The target is the bacterial ribonuclease VapC: MDIFFDTTVLVAASEQSHPHHTQARRALLRVAAGQDKGFMSLHSSAEVYAALTRLPVQPRIHPVEAAHIVTDNILPYFEIVSLGKEDYLEALNTMRSGGWIGAKIYDALLLCCAARCAVERIYTFNLGDFRQLASAGLEEKICAP

The starting design is a 63-residue minibinder: MEPRAPLLLRTRSGAVLISFVTADEAEEKVAELARRYPVTIDPESQLPPELRRLVEEAIRRAR

Predicted starting complex, target first:
């Protein structure tokens, strides 16, 4: 199956105490094994690093560990999709048309990225935000892993 | 050719490290990772008992 992964799923798969770890990890392993074709925004690689190094776990995930997860667990197995100027313009148009504010723009950006992929599913734990921002054709693809 | 399987390790922080290895590669890969991080085998790693024992030994040697 062709599947787009948002940042929340990649983070959940990468740290064992995460409430959704089991579901997210299973989805990541299917991609890494070649059973599913995974797509992700290149921007998510930076967001995963940032999220992992800030997780409130003891001991903290060290920068070396977080970088390893991104470079070795994630990037080698995914089809990488870059965000361009047109994605930002489309996300801004979506945000102003809906009257949405704040950090939802990052969800809108990931949805623009996903829309350019011919994927059957969009995996996220931010179901409400993603469904609110998505066009009708995209909304039906949004689910948790 | 030998099938590759996921070798799952945990660091002290609970980070999950994933490597796809053959049985022949597993001991060396574990030794490499264990020198950089204190690691344990993730409980959901589905390792055959003999391979699990070799991996545990490699972790012990690397400290």
């Amino acid at each position: 199956m062709d599947i787009f992964f948002d940042t929340t799923v990649l983070v959940a798969a990468s740290e064992q105490s995460h409430p959704h770890h089991t579901q997210a990890r299973r989805a990541l392993l299917r991609v890494a094994a070649g059973q599913d074709k995974g797509f992700m925004s290149l921007h998510s690689s930076a967001e995963v690093y940032a999220a992992l190094t800030r997780l409130p776990v003891q001991p903290r995930i060290h920068p070396v560990e977080a970088a390893h997860i991104v470079t070795d667990n994630i990037l080698p197995y995914f089809e990488i999709v870059s965000l361009g100027k047109e994605d930002y313009l489309e996300a801004l148009n979506t945000m102003r048309s809906g009257g949405w504010i704040g950090a939802k723009i990052y969800d809108a950006l990931l949805l623009c990225c996903a829309a350019r992929c011919a994927v059957e599913r969009i995996y996220t734990f931010n179901l409400g935000d993603f469904r609110q921002l998505a066009s009708a054709g995209l909304e039906e693809k949004i689910c948790a892993p | 050719m030998e099938p590759r399987a996921p070798l799952l390790l945990r660091t002290r922080s609970g980070a999950v490290l994933i490597s796809f290895v053959t049985a022949d590669e597993a001991e060396e890969k574990v030794a490499e990772l264990a020198r950089r991080y204190p690691v344990t085998i993730d409980p959901e790693s589905q390792l055959p008992p003999e391979l699990r024992r070799l991996v545990e030994e490699a972790i012990r040697r690397a400290r």

The binder's second strand pairs its backbone with target Ser14 and Gln16, then runs toward a hydrophobic helical patch at Leu28, Leu29 and Ala32. The turn between the first two strands meets target Pro59, Ile61 and Glu65, and an acidic binder loop faces target Arg25. All structures and outcomes here are model predictions, so experiments might show something different. Each design is compared with the parent sequence, meaning the best one so far.

With alanine in place of Thr11, predicted binding is lower. In the parent, this first-strand threonine rests against target Glu65. Alanine lacks its hydroxyl and methyl groups, which may cost that contact, although the variant has no reliable pose to inspect.

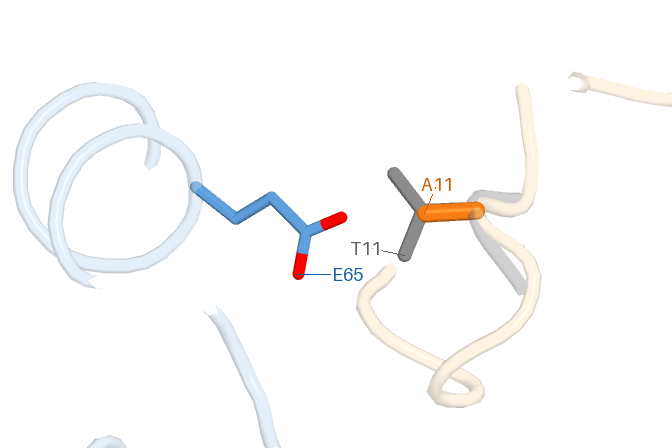
Alanine in place of Thr11 near target Glu65, with the old side chain gray, the new one orange and the target blue. In every panel, a dashed line is a polar contact in that particular model; the text counts only contacts that most of the models share.

Tyrosine in place of Arg10, with phenylalanine in place of Arg12, is likely a setback. Binder Arg10 hydrogen-bonds to target Gln16 but lies near the like charge of Arg25, while binder Arg12 touches target Pro59. The aromatic pair cannot be placed confidently, so the cause remains open.

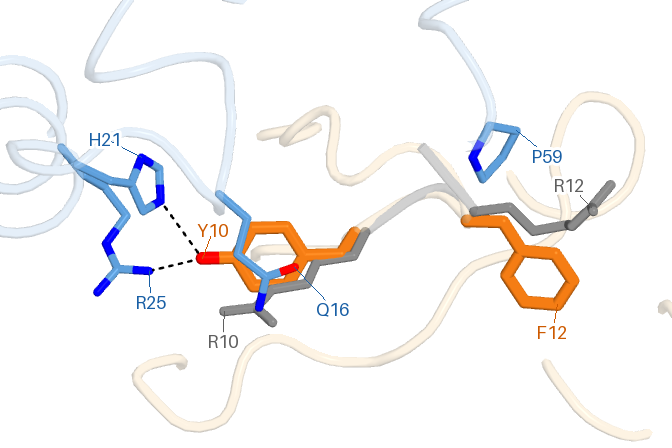
Tyrosine in place of Arg10 and phenylalanine in place of Arg12, with target Gln16, Arg25 and Pro59.

The effect of phenylalanine in place of Ser13 and asparagine in place of Leu33 is much weaker predicted binding. Ser13, in the turn, fits against target Pro59 and Ile61 and hydrogen-bonds to Glu65; the binder's helical Leu33 only grazes target His68. A ring might crowd the turn, or asparagine might unsettle the helix, but no dependable structure tells us.

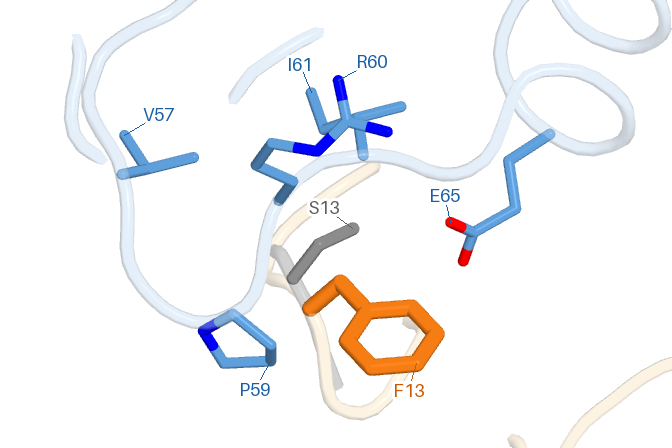
Phenylalanine in place of Ser13, with target Pro59, Ile61 and Glu65.

A design with asparagine in place of Ser13 and phenylalanine in place of Ile18 is predicted to bind less strongly than the parent. Ile18, on the second strand, normally lies against target Leu28, Leu29 and Asn73. Both replacements add bulk at existing contacts, and their new arrangement is uncertain.

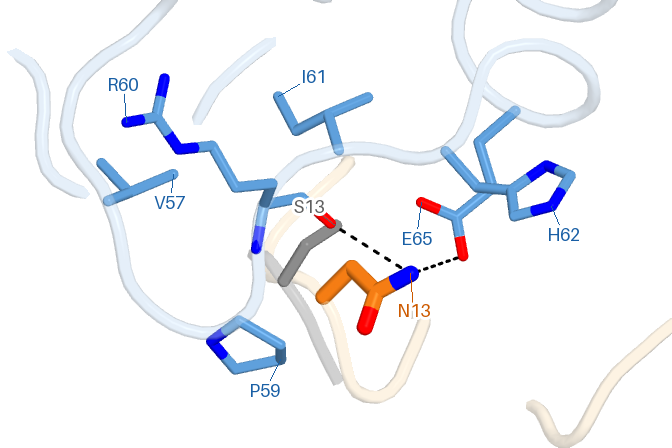
Asparagine in place of Ser13, with target Pro59, Ile61 and Glu65.

Valine in place of Arg10, with phenylalanine in place of Ile18, raises predicted affinity. Valine still touches target Gln16, giving up a hydrogen bond but removing a positive charge near target Arg25. Phenylalanine keeps the isoleucine's contacts and also reaches target Ala32 and Tyr77. Either could account for the gain, and both are carried forward.

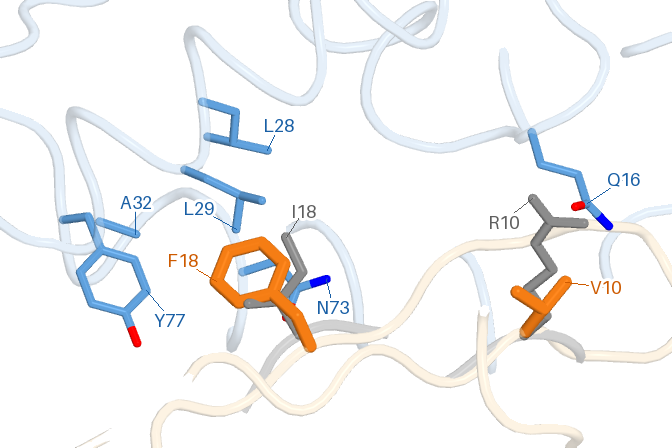
Valine in place of Arg10 and phenylalanine in place of Ile18, with target Gln16, Leu29, Ala32 and Tyr77.

With tyrosine in place of Arg12, methionine in place of Ser13, glutamine in place of Gly14 and leucine in place of Val16, the modelled hold loosens sharply. In the parent, Gly14 and Val16 make backbone hydrogen bonds to target Gln16 and Ser14, respectively. No clear pose emerges, but larger side chains may obstruct this close pairing.

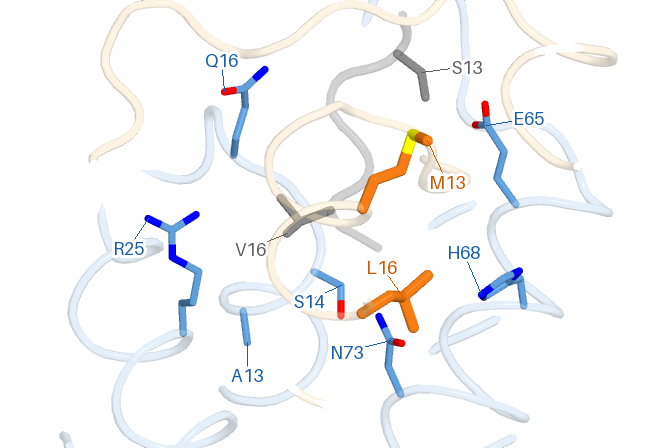
Leucine in place of Val16 and methionine in place of Ser13, laid onto the parent's pose, with target Ser14, Gln16 and Glu65.

For isoleucine in place of Ala5, serine in place of Thr11, glutamate in place of Leu17 and isoleucine in place of Phe18, computed binding is far lower. Ala5 has no steady partner, whereas Leu17 lies against target His68 and Ile69, where a charge may be costly. With four replacements and no trustworthy pose, we cannot assign blame.

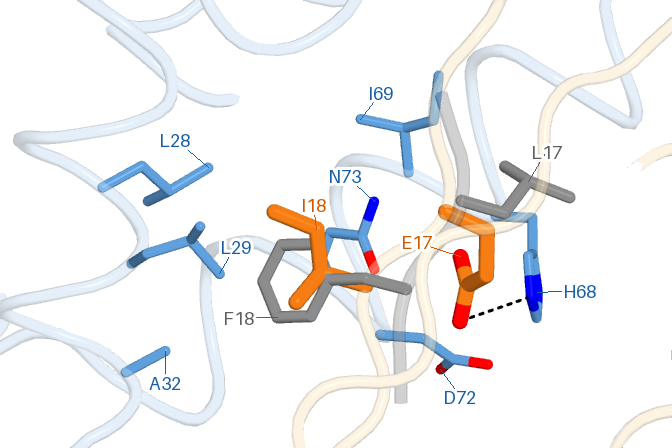
Isoleucine in place of Phe18 and glutamate in place of Leu17, with target Leu28, Leu29, His68 and Ile69.

Methionine in place of Leu8, with tryptophan in place of Phe18, is likely a step backward. On the first strand, methionine keeps contact with target Arg25 and adds Leu29. Tryptophan, though larger, loses target Ala32 and Tyr77, and binder Phe20 leaves target Ala33. The double ring may fit this patch less well.

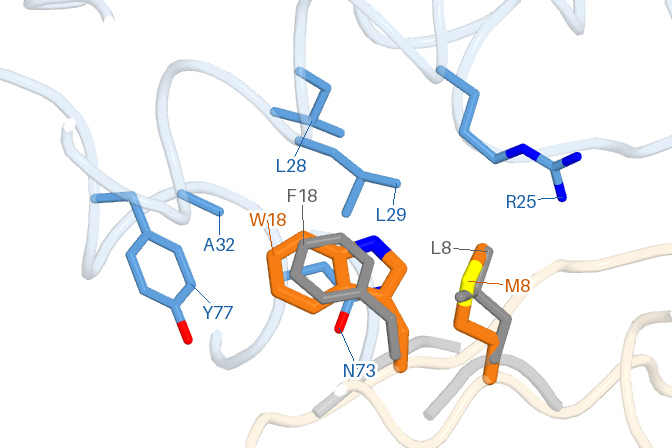
Tryptophan in place of Phe18 and methionine in place of Leu8, with target Arg25, Leu29, Ala32 and Tyr77.

The predicted effect of threonine in place of Leu8 and serine in place of Glu44 is weaker binding. Both new residues hydrogen-bond to target Arg25, but the loop glutamate's salt bridge to it disappears, as does the bond from the backbone of binder Val16 to target Asn73. The new bonds may not repay those losses.

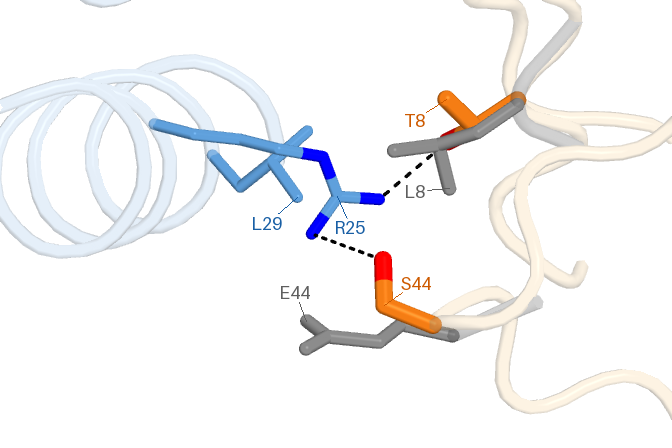
Threonine in place of Leu8 and serine in place of Glu44, with target Arg25 and Leu29.

A design with tyrosine in place of Ala5, threonine in place of Leu8, proline in place of Arg12 and isoleucine in place of Phe18 is predicted to bind more strongly than the parent. Thr8 hydrogen-bonds to target Arg25, and Pro12 stays against target Pro59, perhaps stiffening the turn. Binder Tyr5 finds no steady partner, and Ile18 gives up target Ala32 and Tyr77. Binder Glu44 trades its salt bridge for a hydrogen bond to target Thr22 while still touching Arg25. All four replacements pass into the parent sequence, their separate contributions unknown.

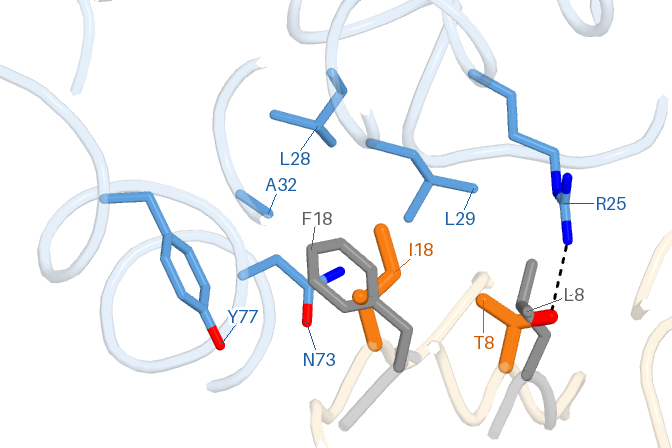
Isoleucine in place of Phe18 and threonine in place of Leu8, with target Arg25, Leu28, Leu29 and Asn73.

Phenylalanine in place of Leu17 greatly lowers predicted affinity. The ring keeps target His68 and adds Ile69, yet binder Thr11 and Ala15 lose their packing against target Glu65, and binder Pro12 leaves target Pro59. Extra bulk seems to buy one local contact by shifting the neighbouring turn.

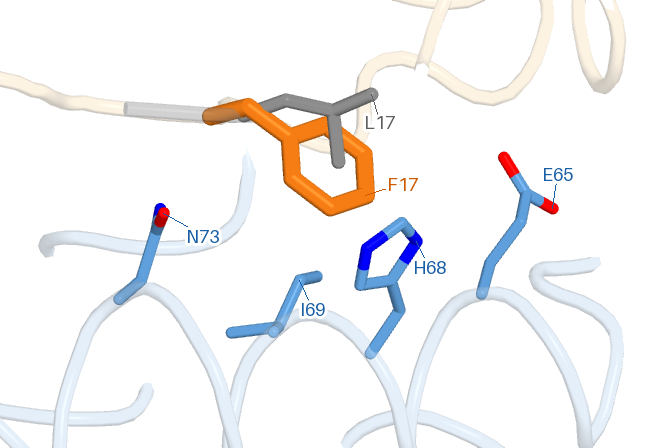
Phenylalanine in place of Leu17, with target Glu65, His68 and Ile69.

With alanine in place of Ser13, glutamine in place of Leu17, tryptophan in place of Phe20 and aspartate in place of Glu44, the expected hold loosens greatly. These replacements remove a hydroxyl bonded to target Glu65, add polarity beside His68, enlarge the ring facing Ala32 and shorten the acid reaching Thr22. Any could matter, as the bound arrangement is unresolved.

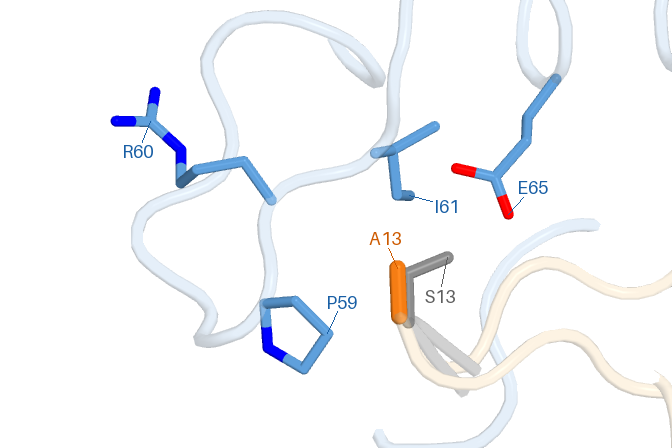
Alanine in place of Ser13, with target Pro59, Ile61 and Glu65.

For leucine in place of Val10, leucine in place of Gly14, isoleucine in place of Leu17 and aspartate in place of Ser45, predicted binding is much lower. In the parent, Val10 and Gly14 both meet target Gln16, Leu17 meets target His68, and Ser45 just brushes target Arg25. Crowding around Gln16 is plausible, though there is no firm pose to confirm it.

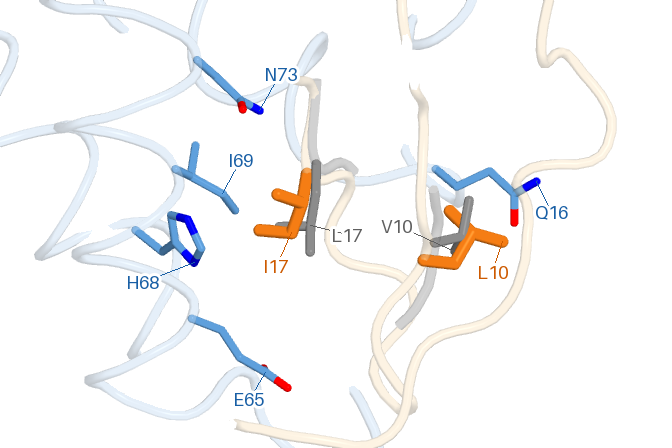
Isoleucine in place of Leu17 and leucine in place of Val10, with target Gln16, His68 and Ile69.

Alanine in place of both Ser13 and Val16 is likely a setback. Binder Ala13 still touches target Pro59 and Ile61 but loses the hydrogen bond to Glu65. Binder Ala16 retains its backbone bonds but no longer reaches target Gln16 or His21. Backbone pairing alone appears unable to make up for the missing side-chain contacts.

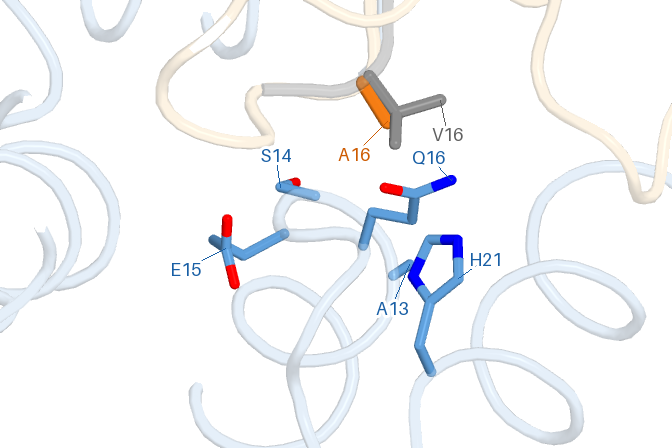
Alanine in place of Val16, with target Ser14, Gln16 and His21.

The predicted effect of isoleucine in place of Phe20 is stronger binding. This second-strand position keeps target Ala32 and exchanges Ala33 for Tyr77, while binder Pro6 and Thr8 gain contact with target Leu29. The smaller, branched side chain may let both strands settle closer, and it is kept.

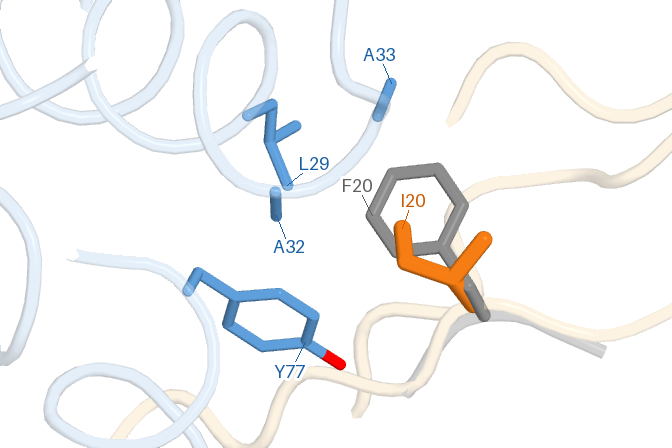
Isoleucine in place of Phe20, with target Leu29, Ala32, Ala33 and Tyr77.

The design with asparagine in place of Thr11 is predicted to bind far less strongly than the parent. Asparagine still hydrogen-bonds to target Glu65 but no longer nestles against it. Binder Ser13 switches its hydrogen bonding from target Glu65 to the backbone of Pro59 and Arg60, and binder Ala15 moves from target Glu65 to Ile61. Threonine's shape may therefore help position the whole turn.

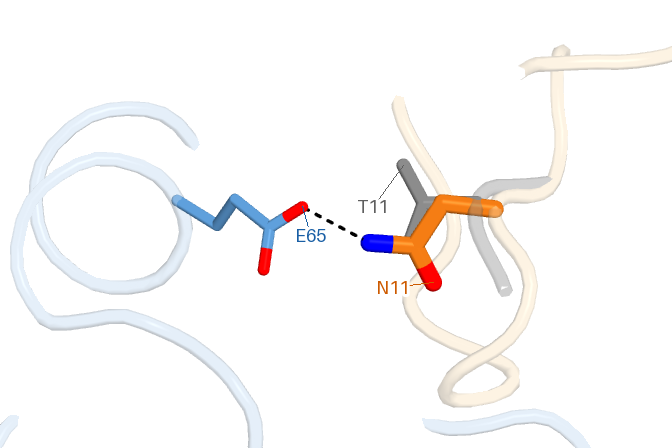
Asparagine in place of Thr11, with target Glu65.

The best design carries Tyr5, Thr8, Val10, Pro12 and Ile20, with Ile18 restored, and is predicted to bind far better than the start: MEPRYPLTLVTPSGAVLISIVTADEAEEKVAELARRYPVTIDPESQLPPELRRLVEEAIRRAR

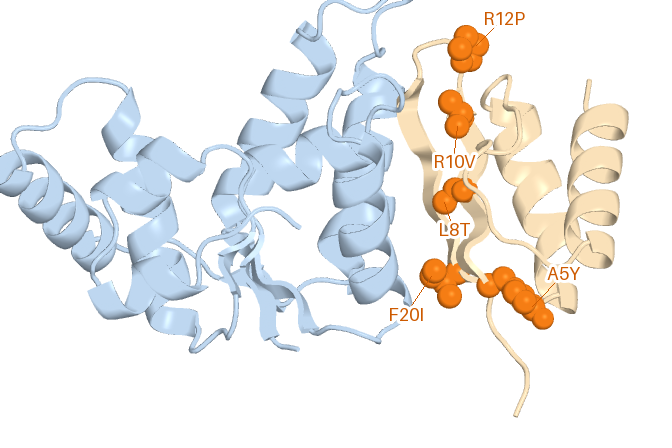
The final complex, with the target pale blue, the binder pale orange and side chains that differ from the start as orange spheres.

The predictions favor a close-fitting strand whose backbone bonds through Gly14, Val16 and Ile18 to target Gln16, Ser14 and Asn73. Its side chains are best kept hydrophobic and moderate in size: valine at 16, leucine at 17 against target His68, and isoleucines at 18 and 20 over target Leu28, Leu29, Ala32 and Tyr77. Phenylalanine at 18 also appears in an improved design. Around target Glu65 and Pro59, the favored binder keeps Thr11 and Ser13 on either side of a proline, with Tyr37 also meeting target Glu65 and His68. Near target Arg25 it offers neutral Val10, hydrogen-bonding Thr8 and acidic Asp42 and Glu44, though none of these is tested alone.

The clearest things to avoid are alanine or asparagine at binder position 11 and phenylalanine at 17. Combined replacements also argue, less directly, against enlarging positions 13 and 14, making 17 polar, or putting tryptophan at 18 or 20.